# Substitutions in a nanobody directed at a lipocalin-like protein

The target is a lipocalin-like domain-containing protein from Betaproteobacteria, and the sequence used may be a single domain of it. The site is a largely hydrophobic, methionine-rich surface of strands and adjoining loops.

Target sequence: MLLAGCSDSPGSLEGAWTANGPVPMTITFRPGETEAMGVIEHVDYKTAGDSVEVTYKDGLMKGTSMKYVLVDRNTATNPMLTLHRVH

Starting nanobody (VHH): EVQLVESGGGVVQPGRSLRLSCAASGFSISDYYMHWVRQAPGKGLEWIGNIDDDGKTSYNPSLKSLVTISRDDSTNTLYLQMNSLRAEDTAIYYCARHEGLGPAFIFDYWGKGTLVTVSS

Folding the sequences together gives this model.
């Protein structure tokens, strides 16, 4: 019997992505962590279908979550941003 | 209408100090997390730090000893004090507004930036 739970694997979200905006930025998802603007934050990931929920374990956002929906292999969205994978 | 206008940039010699200002209008800066972010030529964005709605500051560990963020609620102005400037501190400096309960580093309004050039 497998127990469901949080994971340090970002799954299909793994890698570097450019977020659209007035000033483009890169966010990188790695096992157990994210990096943006030169700052590493530690996270848990929860994959459900085409979604990856990122829950922050430290930093400004500690204890909060952000849900990313994978539109395709190279495009992900959340309510505020569209991310495009960096190749 | 929300606006953020940075000022105080210019050419400075290494070792000097510089204070940048960010005048905010259309909202009260004490209701939001306010951030400073910079972008050096040919590089990505780098987070400098923030001041939260309680007035508490947090900084990028790589810059912590070099910068101080403050605000003046009566003039609705955010400040960045930078000390012991070096050539690698040459960048466009932006202030940005963060809703506070949204995702880390997702900013809904940005200033146009102010250029700081550190040159001997």
């Amino acid at each position: 019997m497998l127990l469901a739970g949080c994971s340090d694997s970002p799954g299909s979200l793994e890698g570097a992505w450019t977020a659209n905006g007035p000033v483009p930025m890169t966010i990188t998802f790695r096992p157990g962590e994210t990096e943006a603007m030169g700052v590493i934050e530690h996270v848990d990931y929860k994959t459900a279908g085409d979604s990856v929920e990122v829950t922050y374990k430290d930093g400004l956002m500690k204890g909060t979550s952000m849900k990313y929906v994978l539109v395709d292999r190279n495009t992900a969205t959340n309510p505020m941003l569209t991310l495009h994978r960096v190749h | 209408e929300v606006q953020l206008v940075e000022s105080g940039g210019g050419v400075v010699q290494p070792g000097r100090s510089l204070r940048l200002s960010c005048a905010a209008s259309g909202f009260s800066i004490s209701d939001y997390y306010m951030h400073w972010v910079r972008q050096a030529p040919g590089k990505g964005l780098e987070w400098i730090g923030n001041i939260d709605d309680d007035g508490k500051t947090s900084y990028n560990p790589s810059l912590k000893s070099l910068v101080t963020i403050s605000r003046d609620d009566s003039t609705n102005t955010l400040y960045l004090q930078m000390n012991s400037l070096r050539a690698e501190d040459t960048a466009i400096y932006y202030c940005a507004r963060h809703e506070g309960l949204g995702p880390a580093f997702i900013f809904d309004y940005w200033g146009k930036g102010t250029l700081v050039t550190v040159s001997s």

All structures here are predicted, and every binding outcome is computed from their interfaces rather than measured. Numbering runs sequentially along each chain, without an antibody scheme, and residues belong to the binder unless marked as the target's.

At the start, framework residues V37, L45 and W47 gather around target M37, and W110 meets target P22 and V23. Y33 in CDR1 touches target L60, and CDR3 residues 103 to 107 supply the remaining contacts. Each round modifies the current lead, initially this design.

## Round 1: G100->Y and I106->Y

In CDR3, G100 has no consistent target contact, while I106 rests against target M80 and L81. In the double mutant, predicted binding is roughly preserved, and the starting design stays. Y100 finds no stable partner and Y106 meets the same residues as isoleucine, which suggests that the rings add little.

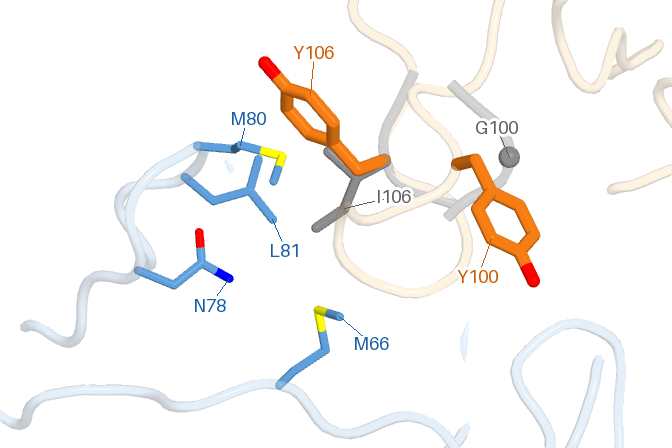
I106->Y and G100->Y with target M66, N78, M80 and L81; old side chains are gray, new ones orange and target residues blue. In every panel, a dashed line is a polar contact in that particular model; the discussion ignores those that don't recur across predictions.

## Round 2: F105->I, I106->L and F107->N

F105 contacts target A36, M37 and V39, I106 contacts target M80 and L81, and F107 lies against target M37. The computed effect is unfavorable for binding, and the set is dropped. The variant cannot be placed reliably on the target. Losing two aromatic rings may deplete hydrophobic packing, but no substitution is tested alone here.

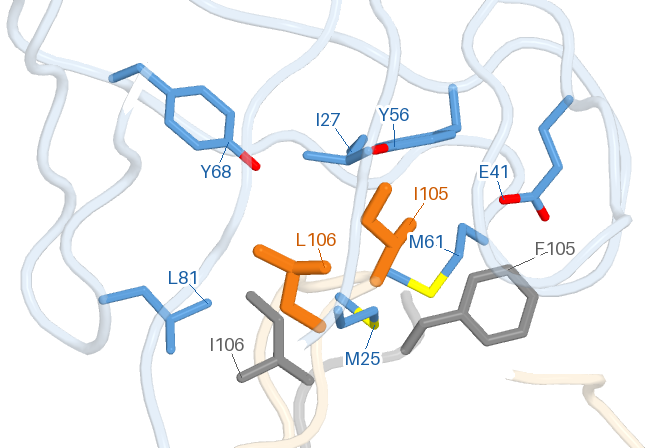
F105->I and I106->L with target M25, I27, M61 and L81.

## Round 3: A104->W

The small CDR3 residue A104 touches only target M61. Predicted binding is greatly improved, and the variant becomes the current lead.

W104 spreads across target A36, M37, V39, L60 and M61 and forms a hydrogen bond to target E41. The indole probably suits this spot because it offers both a broad nonpolar face and an NH donor for the carboxylate. The pose also shifts: W47 reaches target L60, F105 leaves target M37 and V39 and gains target I27, and I106 loses target M80.

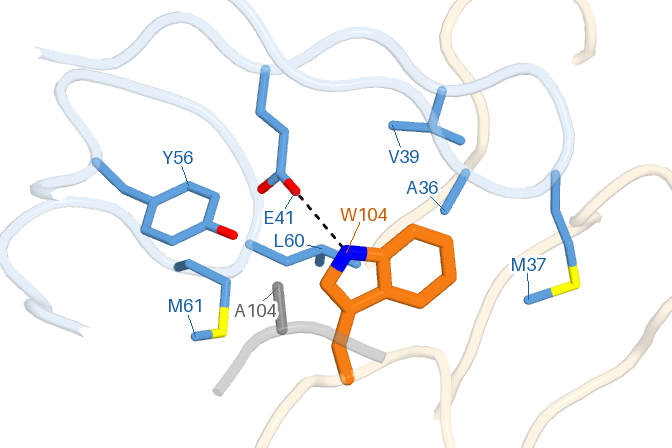
A104->W with target A36, M37, V39, E41, L60 and M61.

## Round 4: I106->L

I106 now lies against target M25 and L81. For the I106->L variant, the expected strength of binding persists at about the same level, and the current lead is unchanged. L106 keeps only target L81, while W110 gains target P22, so the small changes may offset each other.

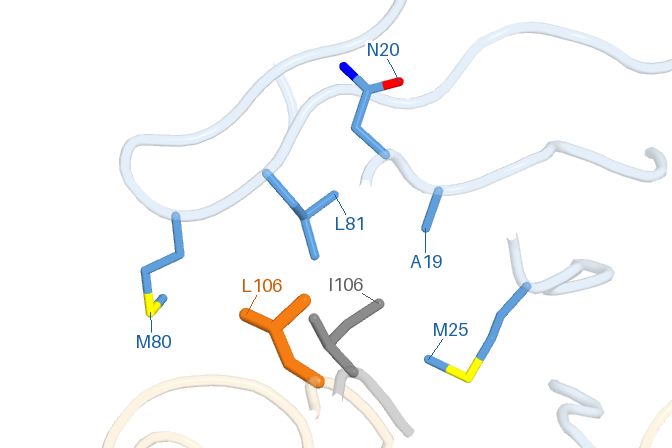
I106->L with target M25, M80 and L81.

## Round 5: I29->F and I106->L

I29 in CDR1 has no lasting target contact, and I106 touches target M25 and L81. This mutant shows enhanced binding in the model, and both substitutions are carried forward.

F29 also lacks a stable target partner, and L106 again keeps target L81. Among other changes, P103 gains target M61 and F105 loses target A36. Since leucine alone is neutral in round 4, F29 appears to contribute indirectly, perhaps through loop positioning, although the contacts do not show how.

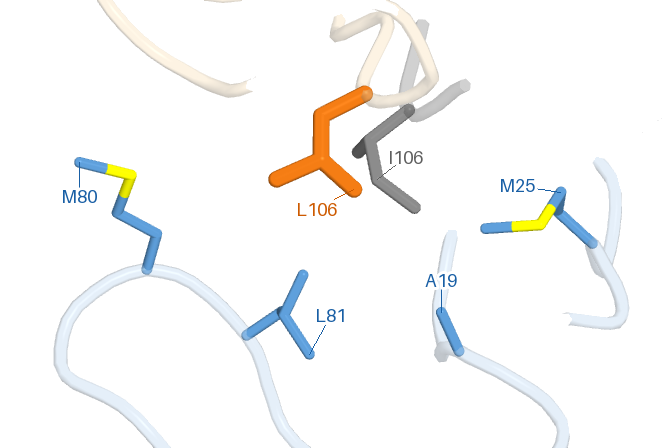
I106->L with target A19, M25, M80 and L81.

## Round 6: L106->I

L106, which contacts target L81, reverts to isoleucine while F29 stays. The predicted effect is unfavorable for binding, so leucine is retained. I106 still touches target L81 and F105 regains target A36, which leaves the decline unexplained. Together with rounds 4 and 5, this suggests that leucine's advantage depends on F29.

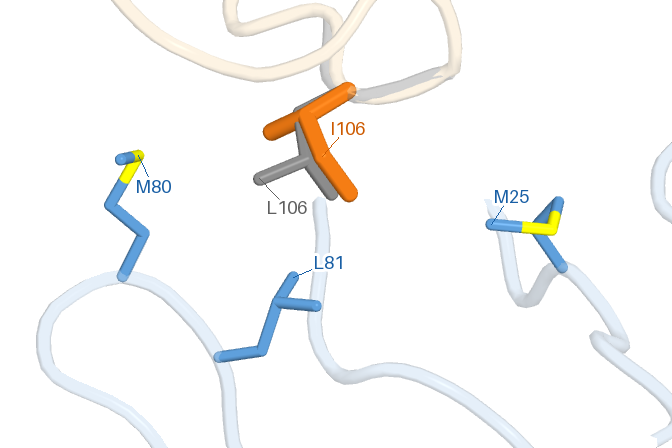
L106->I with target M25, M80 and L81.

## Round 7: W104->L and F105->R

W104 covers the patch around target M37 and bonds to target E41, while F105 contacts target M25, I27, M66 and L81. Modelled binding is greatly worsened, and the pair is discarded. No dependable pose emerges. Leucine cannot donate the side-chain hydrogen bond, and arginine brings charge to a nonpolar patch, so either could be responsible.

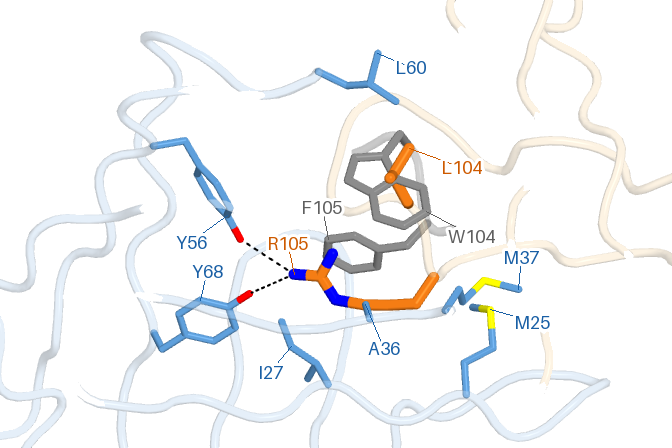
W104->L and F105->R with target M25, I27, A36, M37 and L60.

## Round 8: L106->H, F107->R and D108->G

In CDR3, L106 meets target L81, F107 meets target M37, and D108 grazes target P22. For this variant, the predicted strength of binding shrinks sharply, and the current lead stands. Its placement on the target is uncertain. Polar replacements may spoil hydrophobic contacts and glycine may loosen the loop, but these effects cannot be separated.

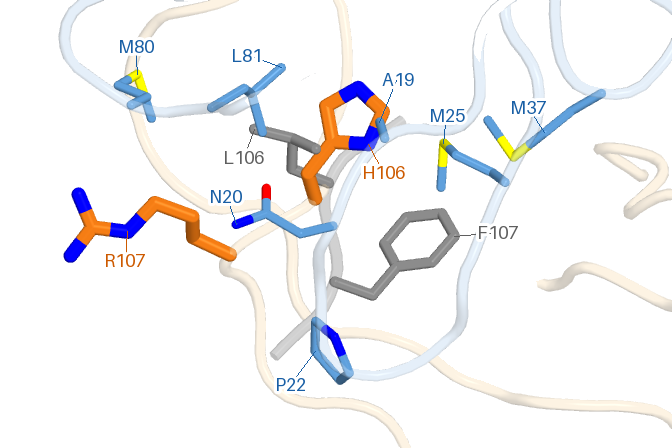
L106->H and F107->R with target P22, M37, M80 and L81.

## Round 9: G102->D and L106->F

G102 in CDR3 only brushes target M80, and L106 rests on target L81. Computed binding of the mutant is greatly diminished, and neither substitution is kept. D102 now lies against target M80, and F106 keeps target L81. A carboxylate beside methionine or a poorly fitting ring could be costly even though contact is maintained.

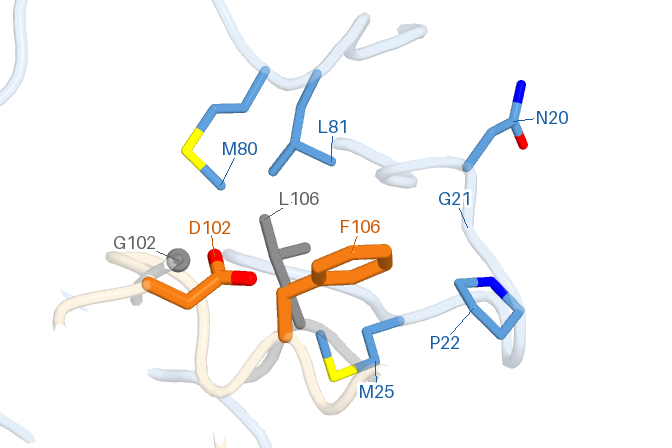
L106->F and G102->D with target M25, M80 and L81.

## Round 10: S58->V, L101->Y and G102->W

S58 in CDR2 has marginal contact with target L60, as L101 and G102 do with target M80. The modelled effect is strongly unfavorable for binding, and the set is rejected.

V58 engages target L60, Y101 engages target M80, and W102 takes up target L60 and M61. However, the pose shifts: W104 loses target M37 and V39 while gaining target I27, and P103 loses target M66. One possibility is that the added bulk displaces W104 from its preferred seat.

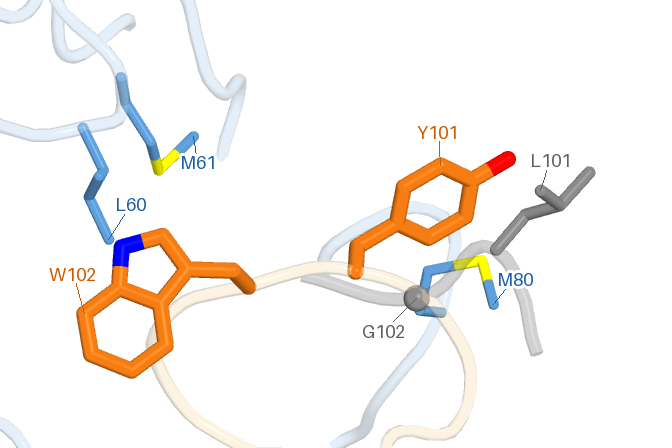
G102->W and L101->Y with target L60, M61 and M80, the old binder superposed on the new pose.

## Round 11: S58->E and W104->V

S58 skims target L60, while W104 spans target A36, M37, V39, L60 and M61 and bonds to target E41. Predicted binding is much worsened, leaving the current lead in place. The model finds no convincing arrangement. Valine lacks the reach and the donor of tryptophan, a plausible cause, though the new charge at 58 may contribute.

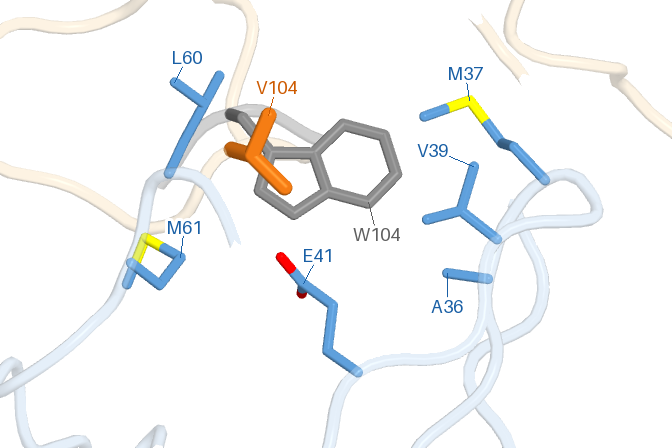
W104->V with target M37, V39, E41 and L60.

## Round 12: S58->P, G102->V and F107->L

S58 and G102 lightly touch target L60 and M80, respectively, and F107 sits against target M37. For this variant, the computed strength of binding grows, and it becomes the current lead.

P58 settles against target L60 and V102 against target M80, whereas L107 only grazes target P22 and M37. Compact nonpolar side chains may fill gaps at the edge of the site without disturbing the pose. This round alone cannot assign the gain to any one substitution.

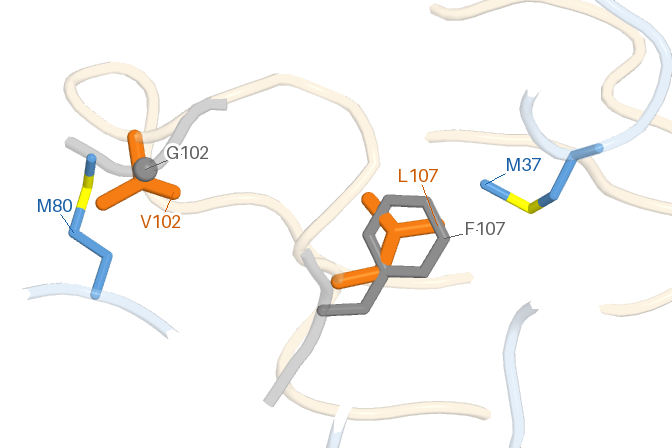
F107->L and G102->V with target M37 and M80.

## Round 13: P103->L, W104->F and F105->M

P103 contacts target M61, M66 and M80, W104 occupies its patch beside target E41, and F105 contacts target M25, I27, M61 and M66. The mutant's predicted binding is severely diminished, and it is set aside. No trustworthy pose is obtained. All the replacements are nonpolar, so hydrophobicity alone seems insufficient in this stretch.

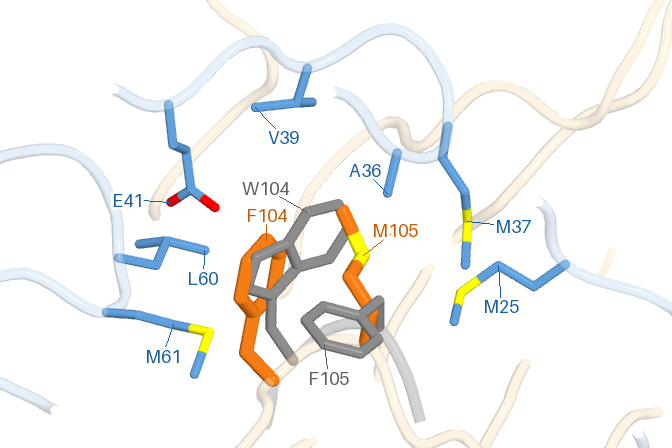
W104->F and F105->M with target M25, M37, E41 and M61.

## Round 14: W104->I

W104 lies across target A36, M37, V39, L60 and M61 and donates its hydrogen bond to target E41. The expected effect is highly unfavorable for binding, and tryptophan stays. I104 retains only target M37. W47 and P58 also lose target L60, and P103 loses target M80, suggesting that the indole supports the surrounding interface as well.

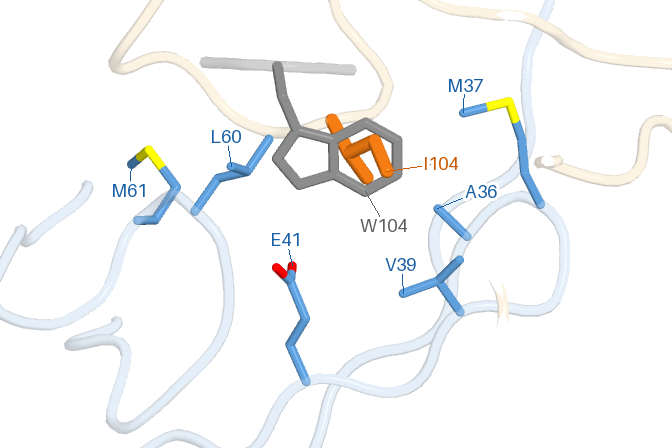
W104->I with target A36, M37, V39, E41, L60 and M61.

## Round 15: W104->Y

Tyrosine replaces the indole that links target E41 to the neighboring nonpolar patch. Computed binding is markedly worsened, and the substitution is not adopted. Y104 contacts target M37, L60 and M61, but its hydrogen bond goes to the backbone of target A36, and target V39 and E41 are lost. An aromatic ring with a donor apparently also needs suitable size and geometry.

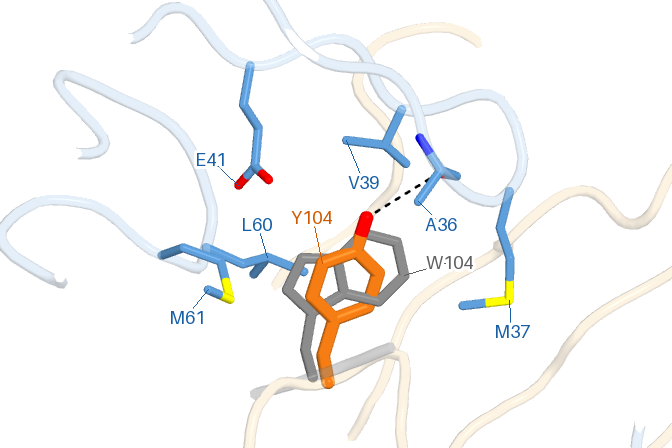
W104->Y with target A36, M37, E41, L60 and M61.

## Round 16: W104->K

Lysine replaces W104, whose partners include acidic target E41 and nonpolar target M37, V39 and L60. For the W104->K variant, the modelled strength of binding shrinks greatly, and the current lead is kept. The pose is too uncertain to assign contacts. Any attraction to target E41 probably fails to repay the lost ring packing.

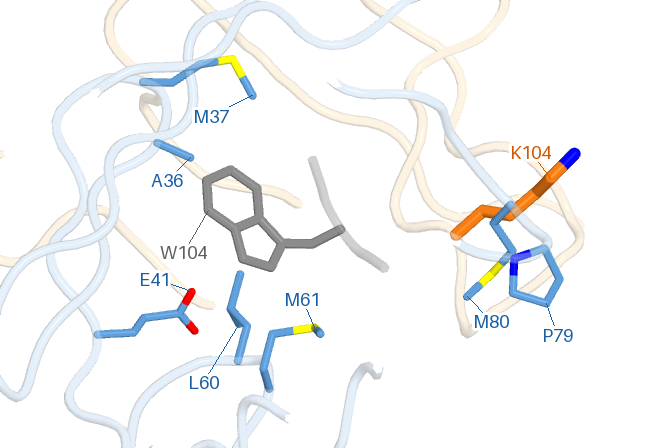
W104->K with target M37, E41, L60 and M61, the variant superposed on the earlier design's pose.

## Round 17: F105->L

F105 sits among target M25, I27, M61 and M66. Predicted binding of this mutant is strongly diminished, so phenylalanine remains. L105 reaches only target M25. The smaller aliphatic side chain seems unable to bridge the patch, and it gives up the contacts that aromatic rings commonly make with methionine sulfur.

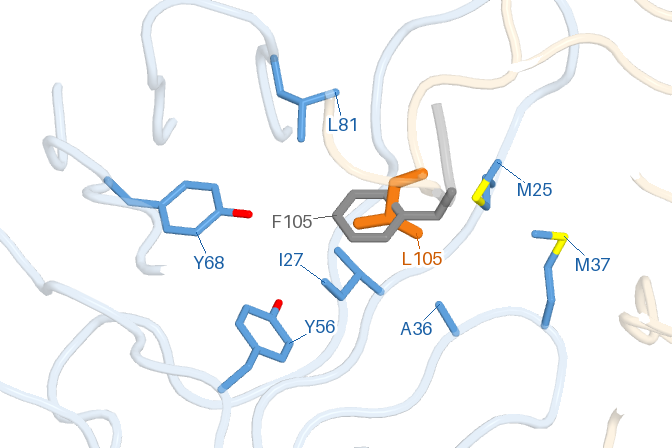
F105->L with target M25, I27, Y56 and Y68.

## Round 18: P58->S

P58, which rests against target L60, returns to serine. The computed effect is about neutral for binding, and the current lead keeps proline. S58 makes only glancing contact with target L60. That packing therefore seems dispensable, and the gain in round 12 more likely comes from V102, L107 or both.

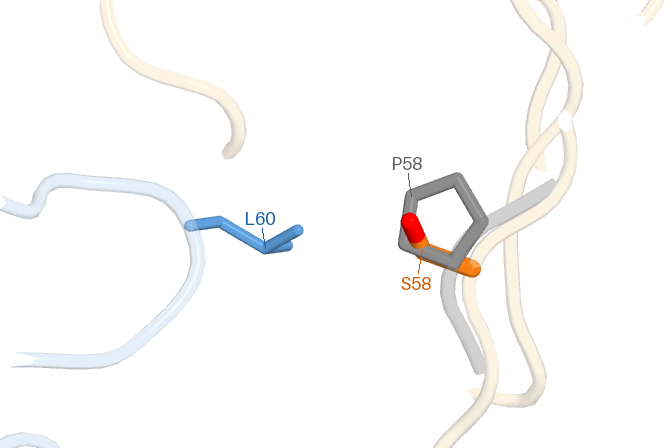
P58->S with target L60.

## Round 19: L106->F

L106 contacts target M80 and L81. Predicted binding is greatly worsened, and leucine is retained. F106 touches the same residues, so the contacts do not explain the loss. A rigid ring may fit this loop arrangement poorly, consistent with round 9. Tyrosine is tolerated in round 1, before the pose shifts, so the restriction probably depends on the surrounding design.

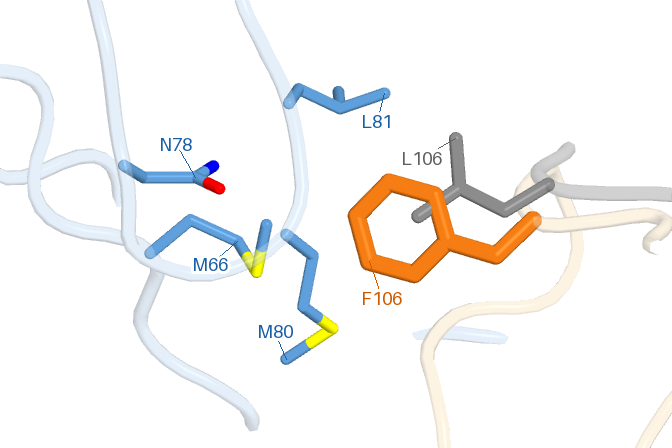
L106->F with target M66, N78, M80 and L81.

## The final design and what the target favors

The best design overall is that of round 12, carrying I29->F, S58->P, G102->V, A104->W, I106->L and F107->L. Its interface is modelled with confidence, and its predicted binding is far better than that of the starting design.

Final sequence: EVQLVESGGGVVQPGRSLRLSCAASGFSFSDYYMHWVRQAPGKGLEWIGNIDDDGKTPYNPSLKSLVTISRDDSTNTLYLQMNSLRAEDTAIYYCARHEGLVPWFLLDYWGKGTLVTVSS

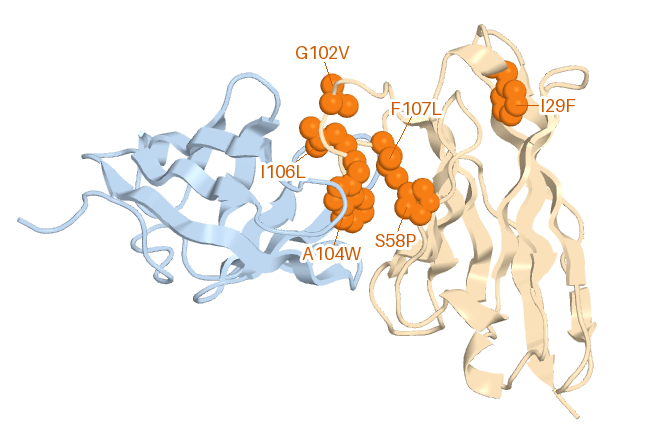
The final complex, with the target pale blue, the binder pale orange and side chains that differ from the start as orange spheres.

The predictions favor a hydrophobic CDR3 built around two aromatic residues. Tryptophan at 104 covers target A36, M37, V39, L60 and M61 while bonding to target E41, and no alternative tried comes close. Phenylalanine at 105 bridges target M25, I27, M61 and M66, which leucine does not. At 106, leucine against target M80 and L81 is preferred once F29 is present.

Around this core, the favored design keeps compact nonpolar residues at 102 and 103, near target M80. Its framework, left unchanged at the interface, holds target M37 through V37, L45 and a backbone hydrogen bond from W47. Position 58 accepts proline or serine, and 107 need not be aromatic.

The predictions disfavor smaller side chains at 104 or 105 and phenylalanine at 106. They also argue against new charges along the contacting stretch of CDR3 and large rings at 101 and 102, although that evidence comes mostly from combined substitutions.